Designing a Minibinder against a Bacterial TetR Family Regulator

The target was a bacterial transcriptional regulator of the TetR family, possibly a single domain of it, and the binder was a 74-residue miniprotein.

Target sequence: MKNKIKEDRYHHGDLRYALIEKGIEIINLEGESNFSLRKVATRCGVSNAAPYAHFKNKEELLDAMRLHVIDQLAEELEKAKKEYYGTPDVLMKMGKSYVLFFYKYPIYHNFLFSKKNLKMDFSLEFTEKTENKALEILKKTALDIFDELKVSSKIIQDKIIAMWALVEGLTVIITMSDIKYDENWDKRIEEILNSVMIFDGNENLLEKVQ

Starting binder sequence: MSEKVKEKLSKLDDEELRRKIRFFFWLMASGEELPDRETVERAFRKYFKPLIKAFGEEAFFAIAEEEIEEMLRR

Predicted starting complex, target first:
């Protein structure tokens, strides 16, 4: 299960990639305070000098690790966007891709969200320099839809936060190590997301979101 | 949008279509208000194009009217 993405993008003898993947593993198992270029080199079976060909210091490796995960997530979100844009399903399918990515790679979720490795920005401003390309893709897709609808910027922000809370909340639930659930999460993600987006019965749809 | 997605959308049953329409109304809604009718119609024509083609324009918008009436009744 770990290194599943490795089979899709692995190049033989790619030390930079190996250092990044081992760094993520070390932080997951031992925490950031025990993380160093030397420890990563040891775990990759290379000399203590070898990582310096790729990374000037610990922070440069940490940045590369963040980007490695974020870029892969962004790639999955872009695939879903490209496939479903111009349909009513685009946001839901992107949300499903987000949840499914971290279901397959829970080590990546723990790395990004375990304190300070992912910057979250729910403002409606786009930064041209961002370390959270994946959130930018989600925000821009939602904003493009809302812009045509001429919805108030305050309401747009609230809806983005609500949709994010649903998607991230489900991700946290399905990546918990001790969760008991009798069904295949892979098949259930879309159904669960849809169940919250559709409020039937005696309740006002907008009041339910509160 | 792929040809596979277009084909799948053209085969939705009535309840699946209504669910997608209700979600889009939720996206558009600001409190108890919706945008004007032309804005709503333009949004549906942009994002539901294969569904409008598959169900027929008149039938599709009749279903959308039923869903907005149901939403406002709650």
């Amino acid at each position: 299960m770990k290194n599943k993405i490795k089979e899709d993008r692995y190049h033989h003898g790619d030390l930079r990639y190996a250092l990044i993947e081992k760094g993520i593993e070390i932080i997951n198992l031992e925490g950031e305070s025990n993380f160093s270029l030397r420890k990563v080199a040891t775990r990759c079976g290379v000399s203590n000098a070898a990582p310096y060909a790729h990374f000037k210091n610990k922070e440069e490796l940490l940045d590369a690790m963040r980007l490695h995960v974020i870029d892969q997530l962004a790639e999955e979100l872009e695939k879903a966007k490209k496939e479903y844009y111009g349909t009513p399903d685009v946001l839901m399918k992107m949300g499903k891709s987000y949840v499914l990515f971290f279901y397959k790679y829970p080590i990546y979720h723990n790395f990004l969200f375990s304190k300070k490795n992912l910057k979250m920005d729910f403002s409606l401003e786009f930064t041209e320099k961002t370390e959270n390309k994946a959130l930018e893709i989600l925000k821009k897709t939602a904003l493009d839809i809302f812009d045509e609808l001429k919805v108030s910027s305050k309401i747009i922000q609230d809806k983005i936060i609500a949709m994010w809370a649903l998607v991230e909340g489900l991700t946290v639930i399905i990546t918990m190590s001790d969760i008991k659930y009798d069904e295949n999460w892979d098949k259930r993600i879309e159904e669960i997301l849809n169940s919250v987006m559709i409020f039937d019965g005696n309740e006002n749809l907008l009041e339910k979101v509160q | 949008m792929s040809e596979k997605v277009k084909e799948k959308l053209s085969k939705l049953d009535d309840e699946e279509l209504r669910r997608k329409i209700r979600f889009f109304f939720w996206l558009m809604a600001s409190g108890e208000e919706l945008p004007d009718r032309e804005t709503v119609e333009r949004a549906f024509r942009k994002y539901f194009k294969p569904l409008i083609k598959a169900f027929g324009e008149e039938a599709f918008f009749a279903i959308a009217e039923e869903e907005i009436e149901e939403m406002l009744r709650r």

The target site combined nonpolar residues, including Pro88, Phe146, Leu149, Met163 and Met197, with charged ones such as Asp89, Lys93, Glu148 and Lys159. The starting binder met it mainly through helices 2 and 3. Below, residues numbered up to 74 are the binder's, and higher numbers are the target's.

Nothing was measured experimentally, and all structures and binding effects were computational predictions. Each candidate was made from, and compared with, the baseline, meaning the best design up to that point.

1. R74Q had a neutral predicted effect and was not kept. The binder's terminal arginine had only grazed target Asp200 and Asn204, while glutamine rested against Asp200. The positive charge here appeared to contribute little.

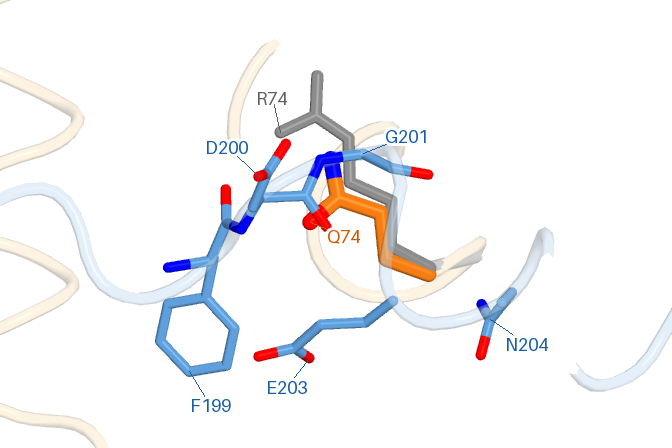
R74Q is shown near target Asp200 and Asn204, with the old side chain gray, the new one orange and target residues blue. In every panel, a dashed line is a polar contact in that particular model; the text goes by what most predictions agree on, which may be fewer bonds.

2. For L9E/K20R/R22K/R74L, the predicted effect was negative, and the binder could not be placed reliably. In the baseline, Leu9 of helix 1 touched target Thr87, and Lys20 of helix 2 formed a salt bridge with Asp89; positions 22 and 74 contributed little contact. Glutamate at 9 may have been unwelcome near that acidic residue, but no change was isolated.

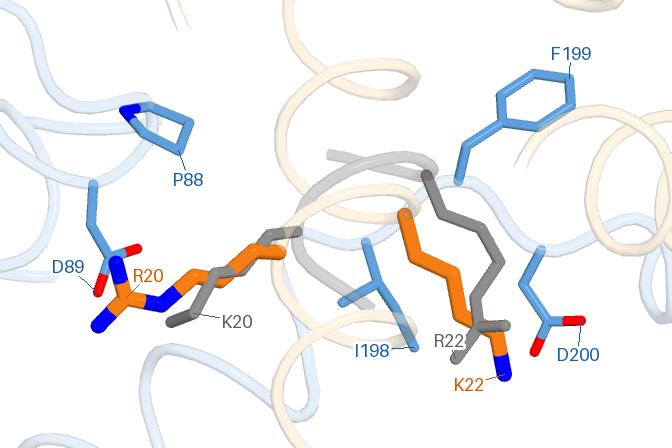
K20R and R22K are shown with target Pro88, Asp89, Ile198, Phe199 and Asp200.

3. K8E/G31P produced a large positive predicted effect and became the baseline. Lys8 in helix 1 had sat near the like charge of target Lys93, whereas glutamate only brushed Tyr84. In the loop after helix 2, Pro31 met Phe199, where glycine had made no lasting contact. The binder repositioned, bringing Phe23 against target Leu91, Trp26 against Ala162 and Leu27 against Met163. Relief of repulsion and a stiffer loop were both plausible causes.

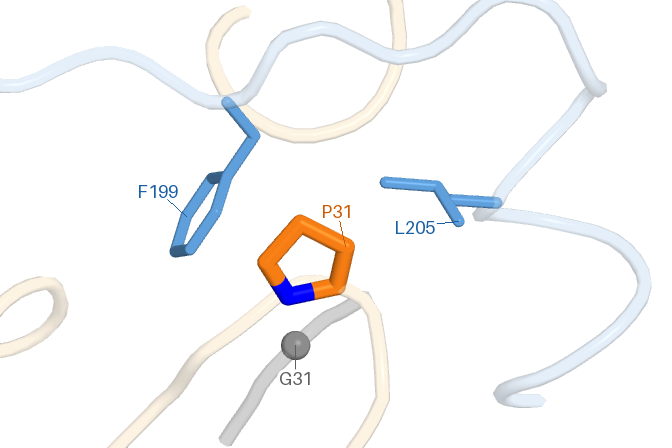
G31P is shown with target Phe199 and Leu205, the old binder laid onto the new pose.

4. With E33L, the predicted effect was strongly negative. Glu33, in the same loop, had formed a salt bridge with target Lys154 and lain against Ile155. Leucine held neither, and the binder moved, separating Phe23 from Leu91 and Phe25 from Phe199. The glutamate probably helped hold the loop against the target.

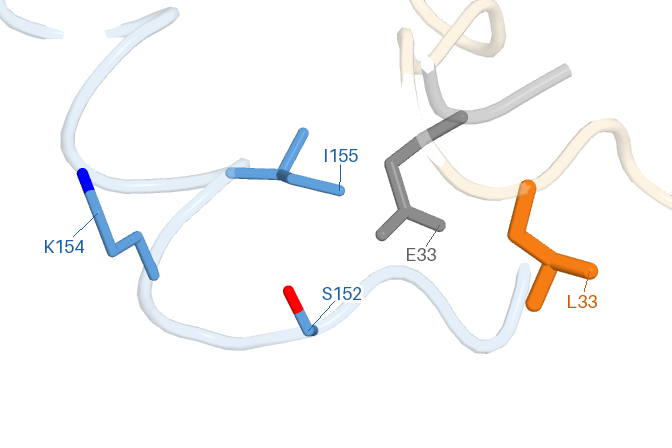
E33L is shown with target Ser152, Lys154 and Ile155.

5. L27I had a large negative predicted effect. Leu27 in helix 2 had touched target Leu91, Phe146 and Met163; isoleucine lost Met163, and the binder settled differently. Because the two side chains are isomers, shape was the likely cause: isoleucine branches closer to the backbone and fills the space differently.

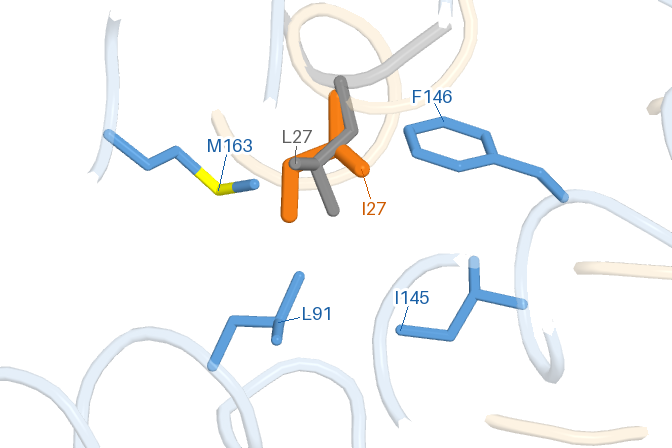
L27I is shown with target Leu91, Ile145, Phe146 and Met163.

6. The predicted effect of F23L/W26Y/A29Y/F48D was strongly negative, with no dependable binding arrangement. Phe23 had lain against target Leu91, Met92 and Met197, and Trp26 against Ala162, Met163 and Met197. Trp26 and Ala29 had also made backbone hydrogen bonds to Lys159, while Phe48 covered Pro88. Shrinking two aromatics, enlarging the alanine and putting a charge at a nonpolar contact could each have contributed.

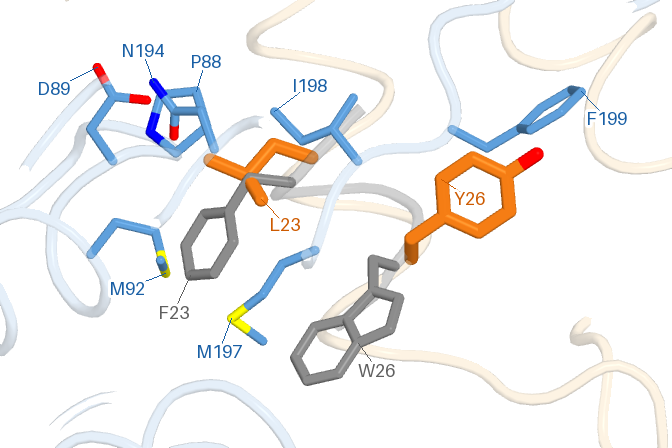
W26Y and F23L are shown with nearby target residues, including Met92, Met197 and Phe199.

7. M28L/A43V gave a negative predicted effect. Both original residues, in helices 2 and 3 respectively, had only skimmed target Leu149. Leu28 now pressed against Phe146 and Leu149, and Val43 against Glu148 and Leu149. However, the binder moved, and Phe23 lost Leu91 while Phe24 lost Leu149. Closer local contact apparently came at the expense of the wider fit.

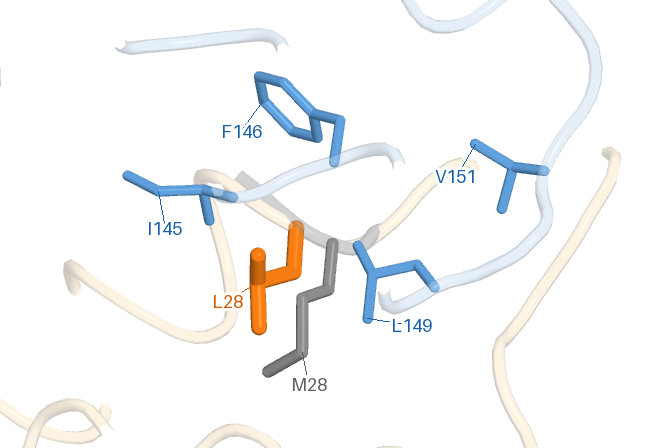
M28L is shown with target Ile145, Phe146, Leu149 and Val151.

8. A43Q left the predicted binding essentially unchanged and was not kept. Glutamine reached target Leu149 more fully than alanine had, but Phe24 and Tyr47 lost contact with that residue, and Trp26 lost Ala162. The gain and losses may have cancelled.

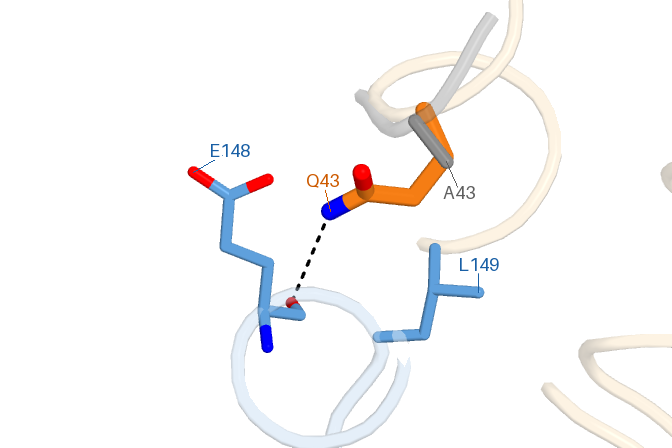
A43Q is shown with target Glu148 and Leu149.

9. For K20F/A29P/Y47F/M71L, the predicted effect was large and negative. Phe20 stayed beside target Asp89 but could not form a salt bridge. Pro29, which lacks an amide hydrogen, lost the backbone bond to Lys159, and Phe47, without the tyrosine hydroxyl, lost the hydrogen bond to Glu148. Leu71 still touched Phe199. The binder moved and Phe23 left Leu91 and Met92, possibly because these polar links had helped position it.

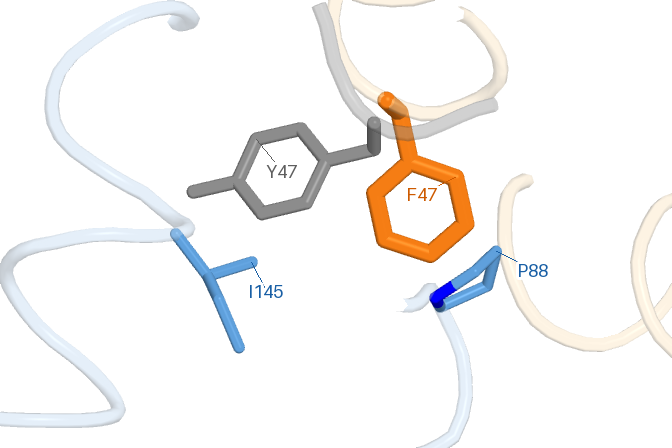
Y47F is shown with target Pro88 and Ile145, the old binder laid onto the new pose.

10. M71L alone had a positive predicted effect and joined the baseline. Methionine and leucine in helix 4 both lay against target Phe199; elsewhere, Met28 gained Val151 and Arg19 lost Asn194. These contacts did not clearly explain the improvement. The result did suggest that the other changes in candidate 9 had caused its decline.

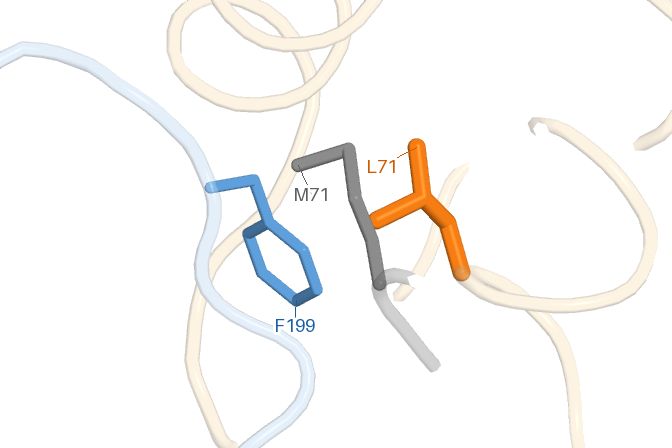
M71L is shown with target Phe199, the old binder laid onto the new pose.

11. V5N/R42Q/Y47M/P50Q had a strongly negative predicted effect and yielded no reliable placement. Val5 had touched target Glu83 and Tyr84. In helix 3, Arg42 had donated a hydrogen bond to the Leu149 backbone, Tyr47 had bonded to Glu148 and covered neighboring residues, and Pro50 had just reached Gly86. Losing the arginine and tyrosine interactions was a plausible, though unisolated, cause.

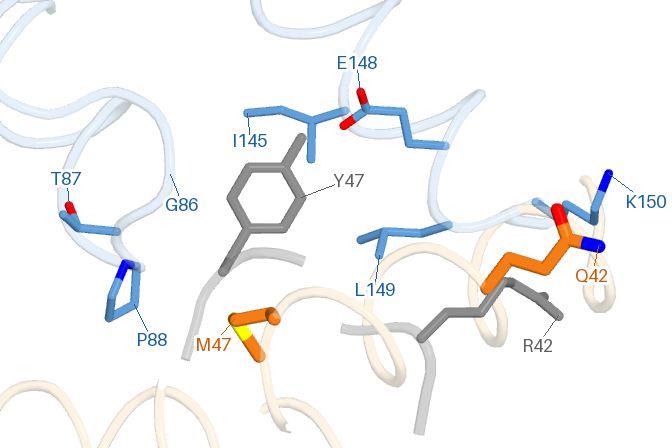
Y47M and R42Q are shown with target residues including Glu148 and Leu149, the variant laid onto the earlier design's pose.

12. The predicted effect of V5A was negligible, so valine stayed. The smaller side chain in helix 1 kept target Tyr84 but lost Glu83, which Ser2 now contacted. This edge of the interface seemed tolerant of reduced bulk.

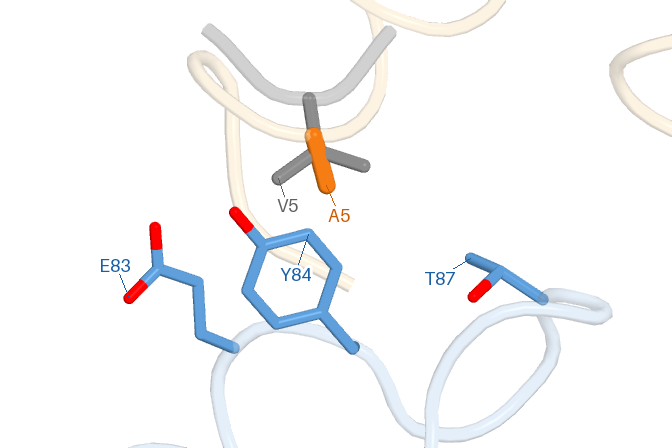
V5A is shown with target Glu83, Tyr84 and Thr87.

13. S2T/L9Y/F24L/L51M gave a positive predicted effect and became the baseline. Thr2 made a backbone hydrogen bond with target Glu83, which serine had only brushed. Where Leu9 had touched Thr87, Tyr9 extended across Tyr84, Thr87, Pro88 and Asp89 and hydrogen-bonded to Asp89. Leu24 preserved the phenylalanine's contacts with Pro88 and Leu149, while Met51 sat more loosely against Pro88. A ring bearing a hydroxyl seemed well suited to this partly polar loop, although the four changes shared the credit.

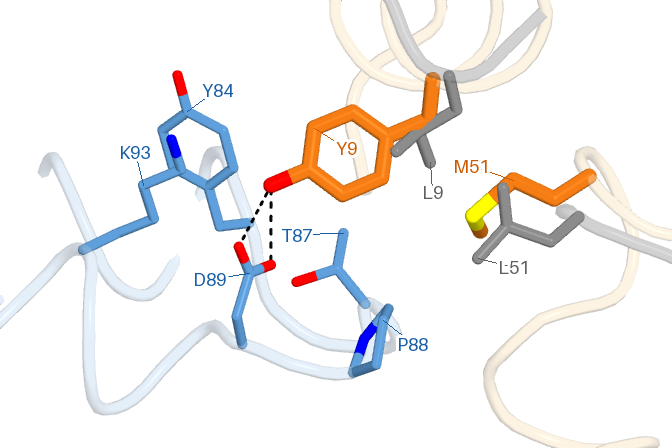
L9Y and L51M are shown with target Tyr84, Thr87, Pro88, Asp89 and Lys93.

14. With K20I/A29P/M51Q/E70K, the predicted effect was strongly negative. Ile20 removed a like-charge approach to target Lys93, but also the salt bridge to Asp89. Pro29 again lost the bond to Lys159, along with its Phe199 contact. Gln51 and Lys70 held no lasting contact. The parallel with candidate 9 implicated position 20, position 29 or both.

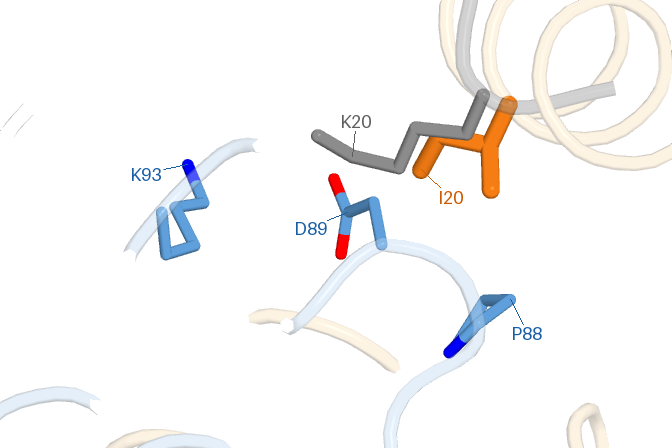
K20I is shown with target Pro88, Asp89 and Lys93.

15. R74V made no appreciable difference to predicted binding and was set aside. Arginine had skimmed the target loop from Ile198 to Gly201, and valine stayed clear of it. As in candidate 1, the terminal side chain seemed dispensable.

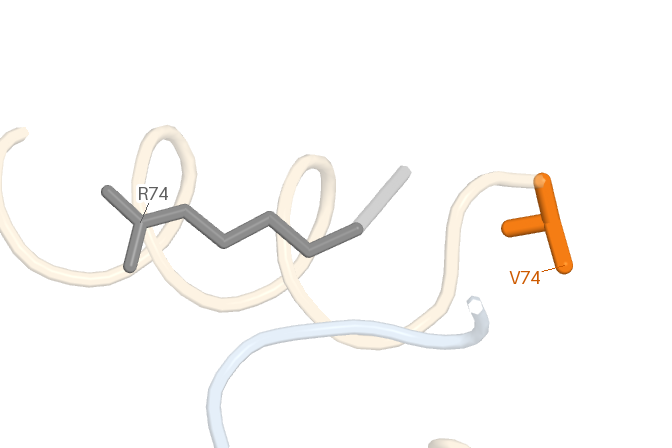
R74V is shown with the old binder laid onto the new pose and no target residue close enough to draw.

16. L27I/K46N/F48G/R73N had a negative predicted effect. Ile27 retained target Phe146 but lost Leu91, Leu149 and Met163. Asn46 gave up the salt bridge to Glu148, Gly48 left Pro88, and Asn73 left Leu206. Every changed position lost contact, and the isoleucine result agreed with candidate 5.

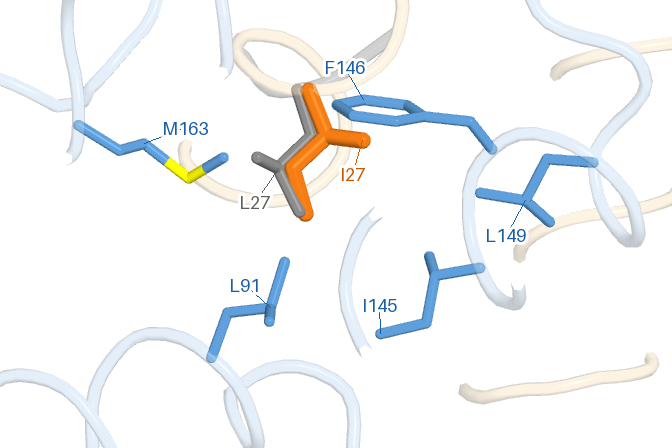
L27I is shown with target Leu91, Ile145, Phe146, Leu149 and Met163.

17. L24K/L27M/E33K/L34Y produced a large negative predicted effect. In a displaced binder, Lys24 traded target Leu149 for Asp89, and Met27 kept only Met163. Lys33 lost Ser152, Lys154 and Ile155, perhaps repelled by Lys154, and Tyr34 lost the leucine's contact with Lys208. The changes were not separated, but positions 27 and 33 had already proved sensitive.

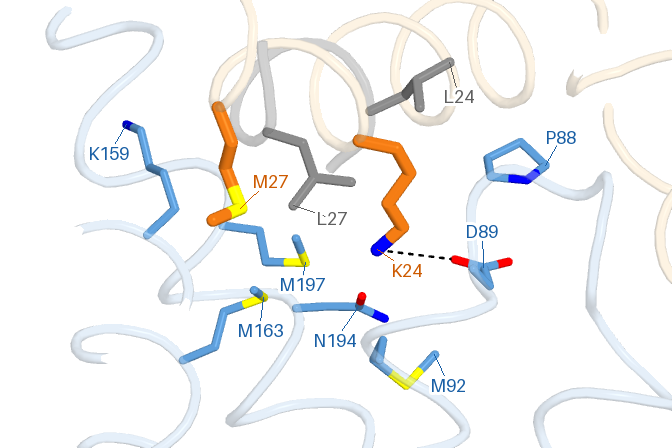
L27M and L24K are shown with target residues including Pro88, Asp89 and Met163.

The best design was candidate 13, which carried S2T/K8E/L9Y/F24L/G31P/L51M/M71L. Its predicted binding was far better than that of the starting binder, and its interface was modelled with confidence.

Final binder sequence: MTEKVKEEYSKLDDEELRRKIRFLFWLMASPEELPDRETVERAFRKYFKPMIKAFGEEAFFAIAEEEIEELLRR

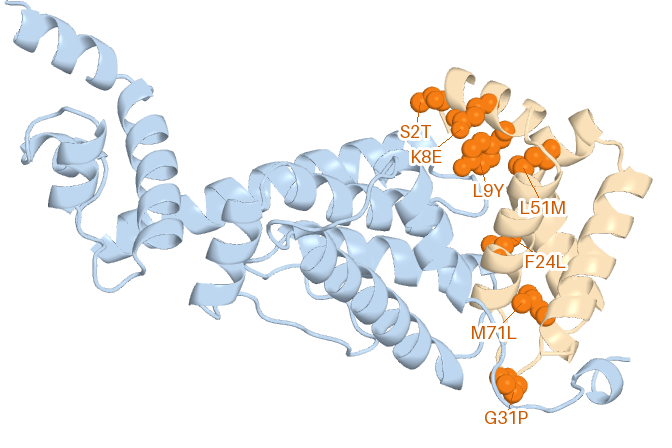
The final complex is shown with the target pale blue, the binder pale orange and side chains that differ from the start as orange spheres.

The predictions favored a nonpolar core on helix 2: aromatic Phe23 and Trp26 against target Leu91, Met92, Met163 and Met197, and leucine specifically at 27, spanning Leu91, Phe146, Leu149 and Met163. Around target Phe199, they favored Leu71 and the Pro31 that arrived together with Glu8. On the Tyr84 to Asp89 stretch, the best design used Tyr9, with nonpolar Leu24 and Phe48 over Pro88.

Around that core, the predictions favored keeping polar partners: Glu33 near target Lys154, Lys20 at Asp89, Lys46 and Tyr47 at Glu148, and Ala29 with its backbone bond to Lys159. Of these, only Glu33 was changed in isolation. Positions 5, 43 and 74 tolerated the single changes tried. The features to avoid were isoleucine at 27 and leucine at 33 and, on the weaker evidence of combined changes, proline at 29, a nonpolar residue at 20, lysine facing the target's lysines, and added bulk that pulled helix 2 from its nonpolar patch.